The target was the MD-2-related lipid-recognition domain-containing protein from Drosophila.

Target sequence: MRLPFAILLLVTSALAADVSRFTNIECESLDPSRLTFQQCNLKMLGRGIVGLNIYATLINKPWDNAKVSISLWRKFNGYHPFLVNSTFDLCKLMAKPTQKMSFATIFMSYMLETSNLNHSCPYENEIIVRNMIFKEEYMKFAPLPHGHYKFQFMAATDNEWKAIINAHILHLSS

Starting nanobody, numbered sequentially along the chain as shown: QVQLQESGGGLVQPGGSLRLSCAASGTISSSKLLGWYRQAPGKERELVASIYNDGSTKYAESVEGRFTISRDNVKNTLYLQMNSLKPEDTAMYYCRDVNRMSWGQGTQVTVSS

The two are predicted to dock like this:
């Protein structure tokens, strides 16, 4: 005797969902004379939602030029590069905002909305990211396998890298 | 698994030279920042030299002009040429892949008569 086909379809439909969330964050200053981190943590916002929070102090000279690197790494036995590796001039981007073009650009766009970076250079005094949440809709356009990943951000000024941020995520695909 | 393994350390007299090597078990061409660090007993680990993917380099003031960092992406190896060694250079030397957050196990350099 078989279960009704409609019941089986309902059960399988209820299980079909991609789920991603931040699991860890690490921030390192590569030049403490120019940049220090005052806050670098995850905050539970309820119902399994995790917000990413960063507070960095910019010391001495304002950043009138800025280069950003965004890369995605997948964890097996150690981290390996995976799909995304983009480096761009942040000051040019913010002076002449463009439409969304890539996974890295889309992710950067969301980060700017949750931060005080949403203005033209220069950047001075502080960088603040408040309760940035990993949005599930990004996964609908990027078919990632199940696993642990990290997004790595590096920021440079005067052609020298000053910061590296590792945002770790767990991705469960349907 | 990507692993880093240093070699080339040892005992040397003041004014001598050593060449450290750091062999990676995987590709290093995807890394934007590689470096050599050192740690003397009772002190914090400090940056000695960095090399970027565009070939530019940065050195600690204490070693500038005496040490040279280089990389070979074909052999997946990072090098540190150390000349005019001083007793103050005595330390455990570590290579690092900053992007992968990987450290080698270290190689001891001892400068004494």
């Amino acid at each position: 005797m078989r279960l009704p086909f409609a019941i089986l379809l309902l059960v399988t439909s209820a299980l079909a969902a991609d789920v991603s969330r931040f699991t860890n964050i690490e921030c390192e200053s590569l030049d403490p004379s120019r940049l220090t981190f005052q806050q670098c943590n995850l905050k539970m916002l309820g119902r399994g939602i995790v917000g990413l929070n960063i507070y960095a102090t910019l010391i001495n000279k304002p950043w009138d030029n800025a280069k950003v690197s965004i890369s995605l790494w997948r964890k097996f036995n150690g981290y390996h590069p995976f799909l995304v590796n983009s480096t761009f001039d942040l000051c040019k981007l913010m002076a002449k905002p463009t439409q969304k073009m890539s996974f890295a650009t889309i992710f950067m766009s969301y980060m700017l909305e949750t931060s005080n970076l949403n203005h033209s250079c220069p950047y001075e005094n502080e960088i603040i990211v408040r309760n940035m949440i990993f949005k599930e809709e990004y996964m609908k356009f990027a078919p990632l396998p199940h696993g642990h990943y990290k997004f790595q951000f590096m920021a440079a000024t005067d052609n020298e890298w000053k910061a590296i941020i590792n945002a770790h995520i767990l991705h469960l695909s349907s | 698994q990507v692993q880093l393994q240093e070699s080339g350390g040892g005992l040397v007299q003041p004014g001598g030279s050593l060449r450290l090597s750091c062999a990676a078990s995987g590709t290093i061409s995807s890394s934007k920042l590689l470096g050599w660090y050192r740690q003397a007993p009772g002190k914090e680990r400090e940056l000695v030299a960095s090399i970027y993917n565009d070939g530019s380099t940065k050195y600690a003031e204490s070693v500038e002009g005496r040490f040279t960092i280089s990389r070979d992406n074909v052999k997946n190896t990072l090098y540190l040429q150390m000349n005019s060694l001083k007793p103050e250079d005595t330390a455990m030397y570590y290579c690092r892949d900053v992007n992968r957050m990987s450290w080698g196990q270290g190689t001891q350099v001892t400068v004494s008569s």

The structures were modelled and the effects on binding were judged in silico, from the model's own rating of each interface, so nothing below was measured in a laboratory.

The first mutant was Lys32Leu/Asn99Pro, made on the starting design. In CDR1, Lys32 hydrogen-bonded to the target's Ser69 and Asn85 and lay against Ser69. In CDR3, Asn99 sat on the target's Trp73, with backbone hydrogen bonds to Lys150 and Gln152 and a side-chain hydrogen bond to Gln152. The mutant was predicted to bind far more weakly, and the starting design stayed the current lead. The model gave no reliable placement for either new residue, so there were no new contacts to interpret. Both edits removed polar side chains that had been hydrogen-bonding, which may have contributed, but the pair does not show which one mattered.

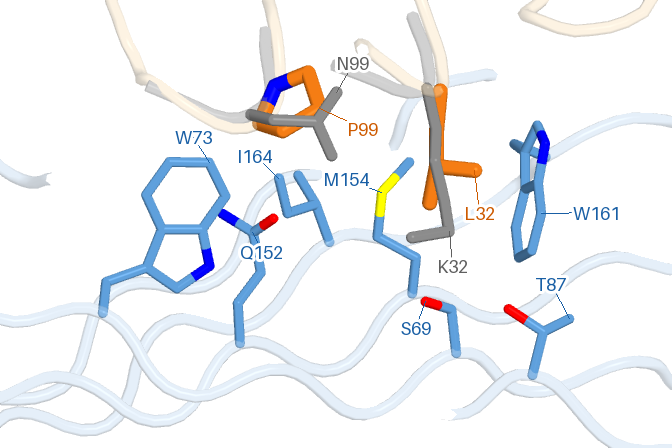
Lys32Leu/Asn99Pro, with the old side chains in gray, the new ones in orange and target residues including Ser69, Trp73 and Gln152 in blue. In every panel, a dashed line is a polar contact in that particular model; the text goes by what most predictions agree on, which may be fewer bonds.

Next came Arg100Tyr, in CDR3. Arg100 had rested on the target's Trp73. Computed binding went up, and the edit was kept, so the current lead now carried Tyr100. The tyrosine stayed on Trp73, and the binder's Leu33 gained contact with the target's Trp161. There were small losses too: Asn99's backbone hydrogen bond to Lys150, and Met101's contact with Asn166. A likely reason for the gain is that an aromatic ring suits an aromatic neighbor better than a flexible charged chain does.

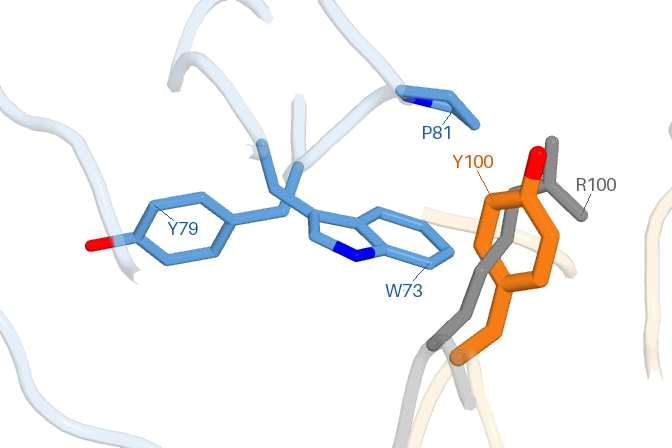
Arg100Tyr beside the target's Trp73, Tyr79 and Pro81.

Asn99Asp/Met101Ile then altered two more CDR3 residues. Asn99 still lay on the target's Trp73 and bonded to Gln152 through both backbone and side chain. Met101 made only slight contact with the target's Glu28, Lys150, Ile164 and Asn166. The double edit was predicted to be very harmful, and the current lead did not change. Neither new residue could be placed with confidence. Aspartate swaps a neutral amide for a negative charge, which may have been unwelcome here, though the isoleucine edit was never tested apart from it.

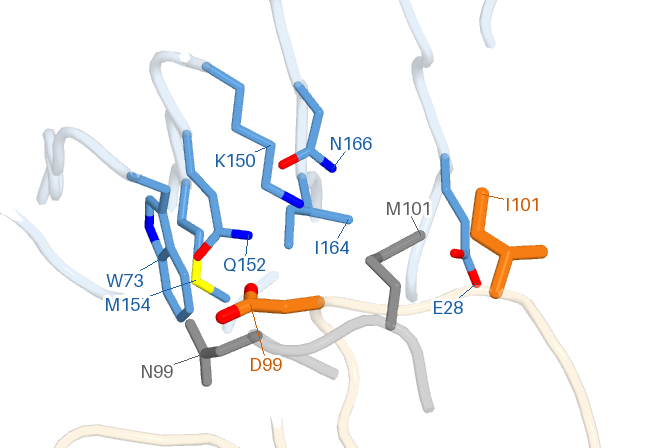
Asn99Asp/Met101Ile, laid onto the earlier design's pose, near target residues including Glu28, Trp73 and Gln152.

The mutant after that was Tyr52Asn/Asn99Pro. Tyr52, in CDR2, had packed against the target's Glu160 and Trp161, while Asn99 kept the contacts just described. This mutant was predicted to bind better, and both edits entered the current lead. Pro99 held its place on Trp73 and kept the backbone hydrogen bond to Gln152, losing only the side-chain one. Asn52 now hydrogen-bonded through its side chain to the backbone of the target's Asn159, and the binder's Asp54 also bonded to Asn159. Lys32 gained contact with Met154 and Trp161, while Lys58 lost its salt bridge with Glu160. The new polar contacts at Asn159 probably helped, but the two edits were not separated. Nor do the contacts explain why Asn99Pro appeared here in a better mutant and earlier in a much worse one.

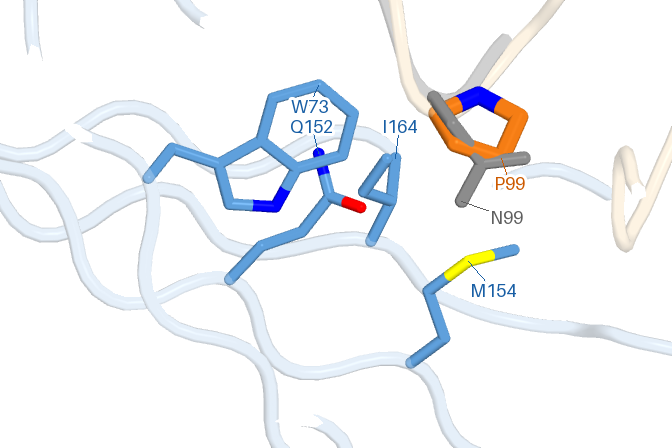
Asn99Pro beside the target's Trp73, Gln152, Met154 and Ile164.

Leu33Ile/Pro99Ser returned to CDR1 and CDR3. Leu33 had packed on the target's Trp161, and Pro99 on Trp73 with its backbone bond to Gln152. Predicted binding was sharply reduced, so the current lead stood. Oddly, Ile33 touched both Met154 and Trp161, and Ser99 preserved both of proline's contacts. The one listed loss was a hydrogen bond from the binder's Ser56 to Asn159. That seems too little to account for so large a drop, and the contacts leave it unexplained.

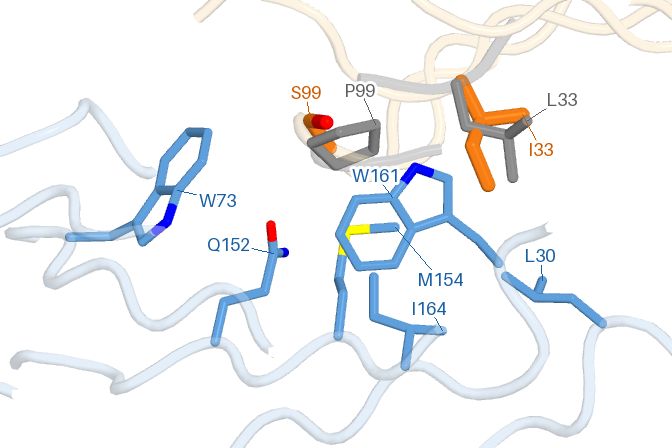
Leu33Ile/Pro99Ser near target residues including Trp73, Gln152, Met154 and Trp161.

Arg96Tyr was a single edit in CDR3, where Arg96 formed a salt bridge with the target's Glu28. The mutant was predicted to bind far worse, and Arg96 remained in the current lead. Tyr96 had no trustworthy position in the model. Tyrosine carries no positive charge to pair with Glu28, and that loss is the simplest explanation.

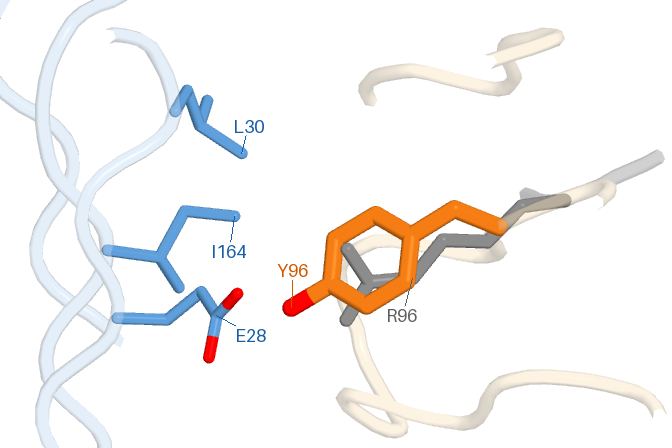
Arg96Tyr beside the target's Glu28, Leu30 and Ile164.

Val98Trp tested a larger side chain two residues along. Val98 had only grazed the target's Leu30, Met154 and Ile164. The edit was predicted to be severely harmful and was not carried forward. The model could not settle where Trp98 belonged. Those light contacts may mark a place with room for a small nonpolar side chain but not for a much bulkier one.

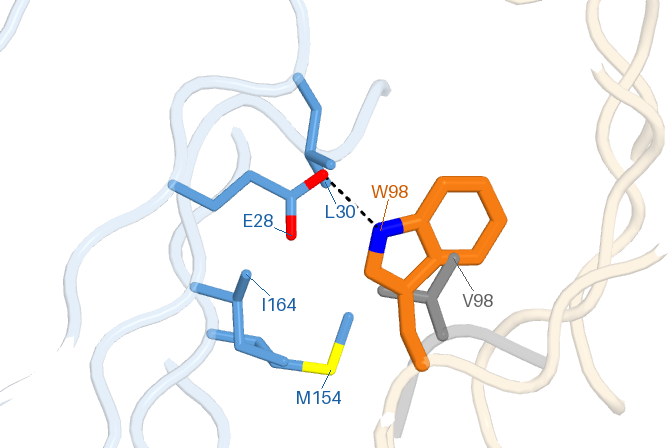
Val98Trp beside the target's Glu28, Leu30, Met154 and Ile164.

In Arg96Gln/Tyr100Phe, the old residues were Arg96, paired with the target's Glu28, and Tyr100, which packed on Trp73 and Pro81. Computed binding went down steeply, and the current lead was retained. Neither replacement had a dependable placement. Glutamine is polar but uncharged, so it could not restore the salt bridge, which fits the result for Arg96Tyr. What phenylalanine contributed cannot be told from this pair.

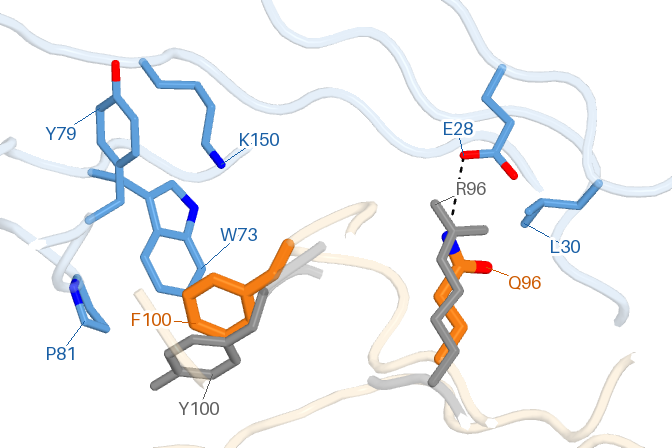
Arg96Gln/Tyr100Phe near target residues including Glu28, Trp73 and Pro81.

Lys32Ile/Asn52Ser changed CDR1 and CDR2 together. Lys32 bonded to Ser69 and Asn85, packed on Ser69, Met154 and Trp161, and made a backbone hydrogen bond to Trp161. Asn52 bonded to the backbone of Asn159. Predicted binding was essentially unchanged, and the mutant did not replace the current lead. Ile32 kept its packing on Met154 and Trp161 but lost the hydrogen bonds, and Ser52 made only faint contact with Trp161. Perhaps a nonpolar side chain suited Met154 and Trp161 well enough to offset the lost polar contacts.

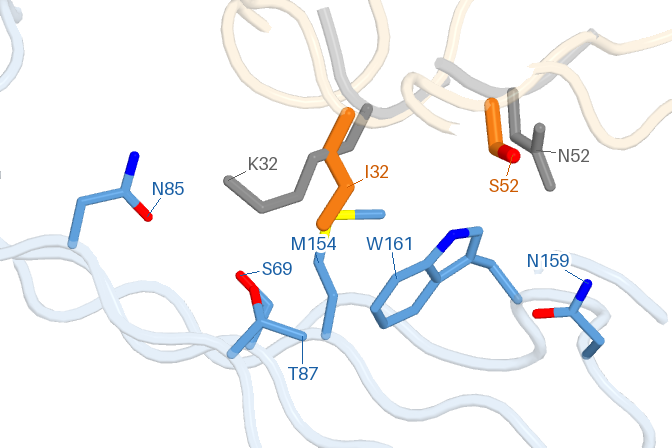
Lys32Ile/Asn52Ser near target residues including Ser69, Met154, Asn159 and Trp161.

Lys32Trp put an aromatic residue at the same CDR1 position, in place of the lysine and the contacts just listed. It was predicted to bind far more weakly, and Lys32 stayed. Trp32 packed on Ser69 and Met154 but no longer on Trp161. The hydrogen bonds from Asn52, Asp54 and Ser56 to Asn159 all disappeared, although Lys58 regained its salt bridge with Glu160. Tryptophan's bulk may have disturbed the neighboring CDR2 contacts.

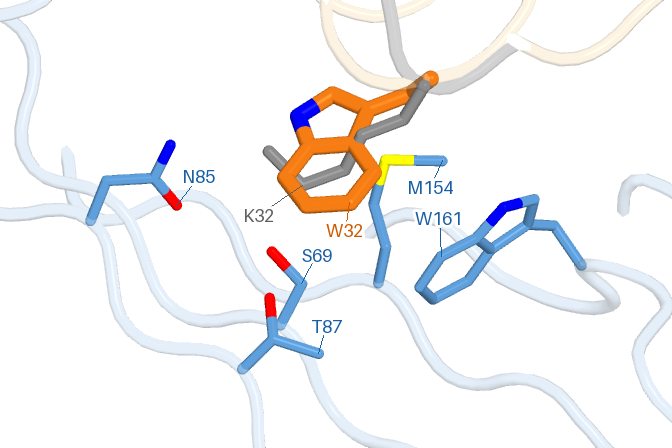
Lys32Trp near target residues including Ser69, Asn85, Met154 and Trp161.

Arg96Tyr/Tyr100Pro again replaced the partner of Glu28, this time along with the tyrosine on Trp73 and Pro81. Predicted binding was greatly reduced, and neither edit was kept. Both new residues lacked a reliable pose. Losing the arginine's charge could be enough to explain this, since Arg96Tyr alone had fared much worse, so the proline's own effect stays unknown.

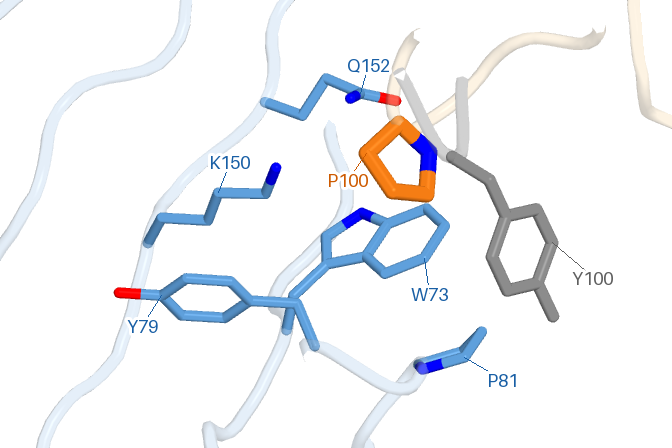
Tyr100Pro, laid onto the earlier design's pose, near target residues including Trp73, Tyr79 and Pro81.

Lys32Leu/Leu33Met edited two neighbors in CDR1. Lys32 had its mixture of hydrogen bonds and packing, and Leu33 lay on the target's Trp161. The mutant was predicted to bind more tightly, and both edits joined the current lead. Leu32 gave up the bonds to Ser69 and Asn85 but kept Met154, Trp161 and the backbone hydrogen bond to Trp161. Met33 touched Leu30 as well as Trp161, and the binder's Val98 also packed on Leu30. Nonpolar side chains probably suit this greasy patch, though the credit belongs to the pair.

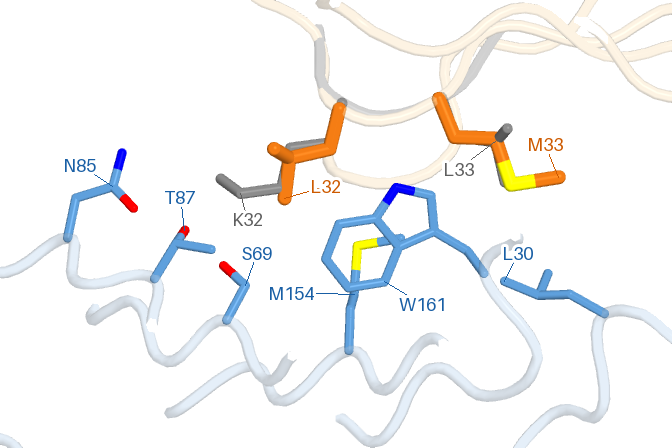
Lys32Leu/Leu33Met near target residues including Leu30, Met154 and Trp161.

Arg96Thr/Tyr100Phe came next, with Arg96 still bridging to Glu28 and Tyr100 still on Trp73 and Pro81. The combination was predicted to be strongly harmful, leaving the current lead as it was. Neither new side chain was placed confidently. Threonine is short and uncharged, so the missing salt bridge is again a reasonable suspect, with phenylalanine's part unresolved.

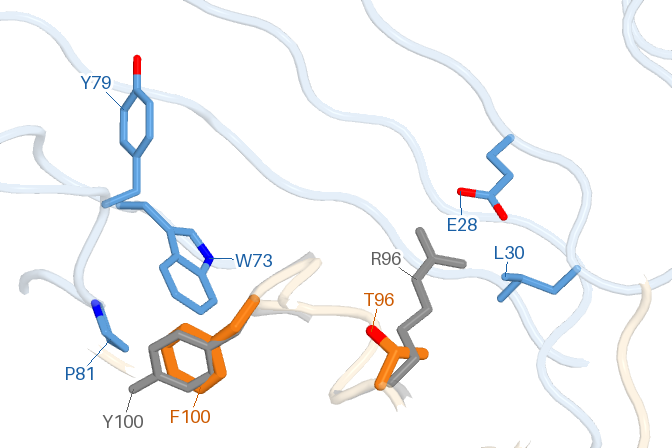
Arg96Thr/Tyr100Phe, laid onto the earlier design's pose, near target residues including Glu28, Trp73 and Pro81.

Met33Glu placed a negative charge where Met33 had packed on Leu30 and Trp161. It was predicted to bind worse, and Met33 was kept. Glu33 still touched Trp161 but lost Leu30. Val98 picked up Ile164, and Lys58 no longer packed on Glu160. A charged side chain is a poor match for nonpolar surroundings, which likely explains the drop.

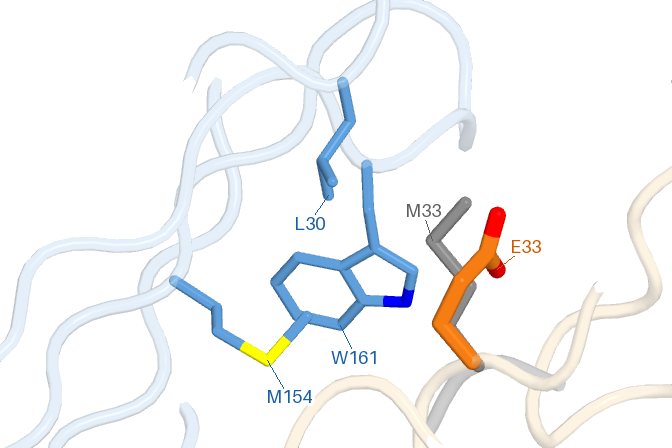
Met33Glu beside the target's Leu30, Met154 and Trp161.

Leu32Pro/Met33Leu altered both CDR1 neighbors, Leu32 on Met154 and Trp161, and Met33 on Leu30 and Trp161. Computed binding fell heavily, and the current lead was unchanged. Pro32 kept all of leucine's listed contacts. Leu33 gained Met154 but lost Leu30, Met101 packed on Ile164, and Lys58 lost its packing on Glu160. These modest shifts do not explain the size of the fall.

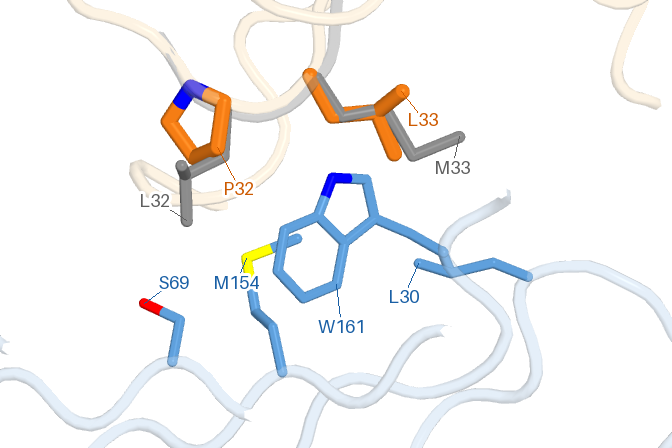
Leu32Pro/Met33Leu beside the target's Leu30, Ser69, Met154 and Trp161.

The best design overall was therefore the one carrying Lys32Leu, Leu33Met, Tyr52Asn, Asn99Pro and Arg100Tyr, predicted to bind far better than the starting nanobody.

Final sequence: QVQLQESGGGLVQPGGSLRLSCAASGTISSSLMLGWYRQAPGKERELVASINNDGSTKYAESVEGRFTISRDNVKNTLYLQMNSLKPEDTAMYYCRDVPYMSWGQGTQVTVSS

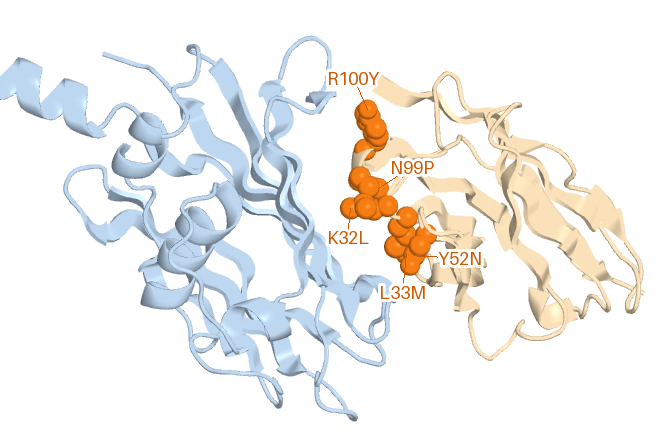
The whole final complex, with the target in pale blue, the binder in pale orange and the side chains that differ from the start as orange spheres.

For this target, the predictions favor an arginine at position 96, facing Glu28: every mutant that replaced it, with tyrosine, glutamine or threonine, fell far behind. At position 100 they favor tyrosine over arginine against Trp73. Phenylalanine and proline were tried there only alongside changes to Arg96, so they remain open questions. Position 98 appears to want something small and nonpolar like valine, and tryptophan is best avoided.

At position 99, proline sits in the best design, on Trp73 with a backbone bond to Gln152. Its benefit depended on the accompanying edits, and the pairs containing aspartate or serine did much worse. In CDR1, the predictions favor medium-sized nonpolar side chains facing Leu30, Met154 and Trp161, with leucine at 32 and methionine at 33. They speak against tryptophan at 32 and glutamate at 33, and, less certainly, against proline at 32. In CDR2, small polar residues that reach Asn159 look useful, with Asn52, Asp54 and Ser56 all bonding to it in the final model, while Lys58 pairs with the target's acidic Asp31 and Glu160. Asn52 is not clearly essential, since serine there, paired with Ile32, left predicted binding about the same.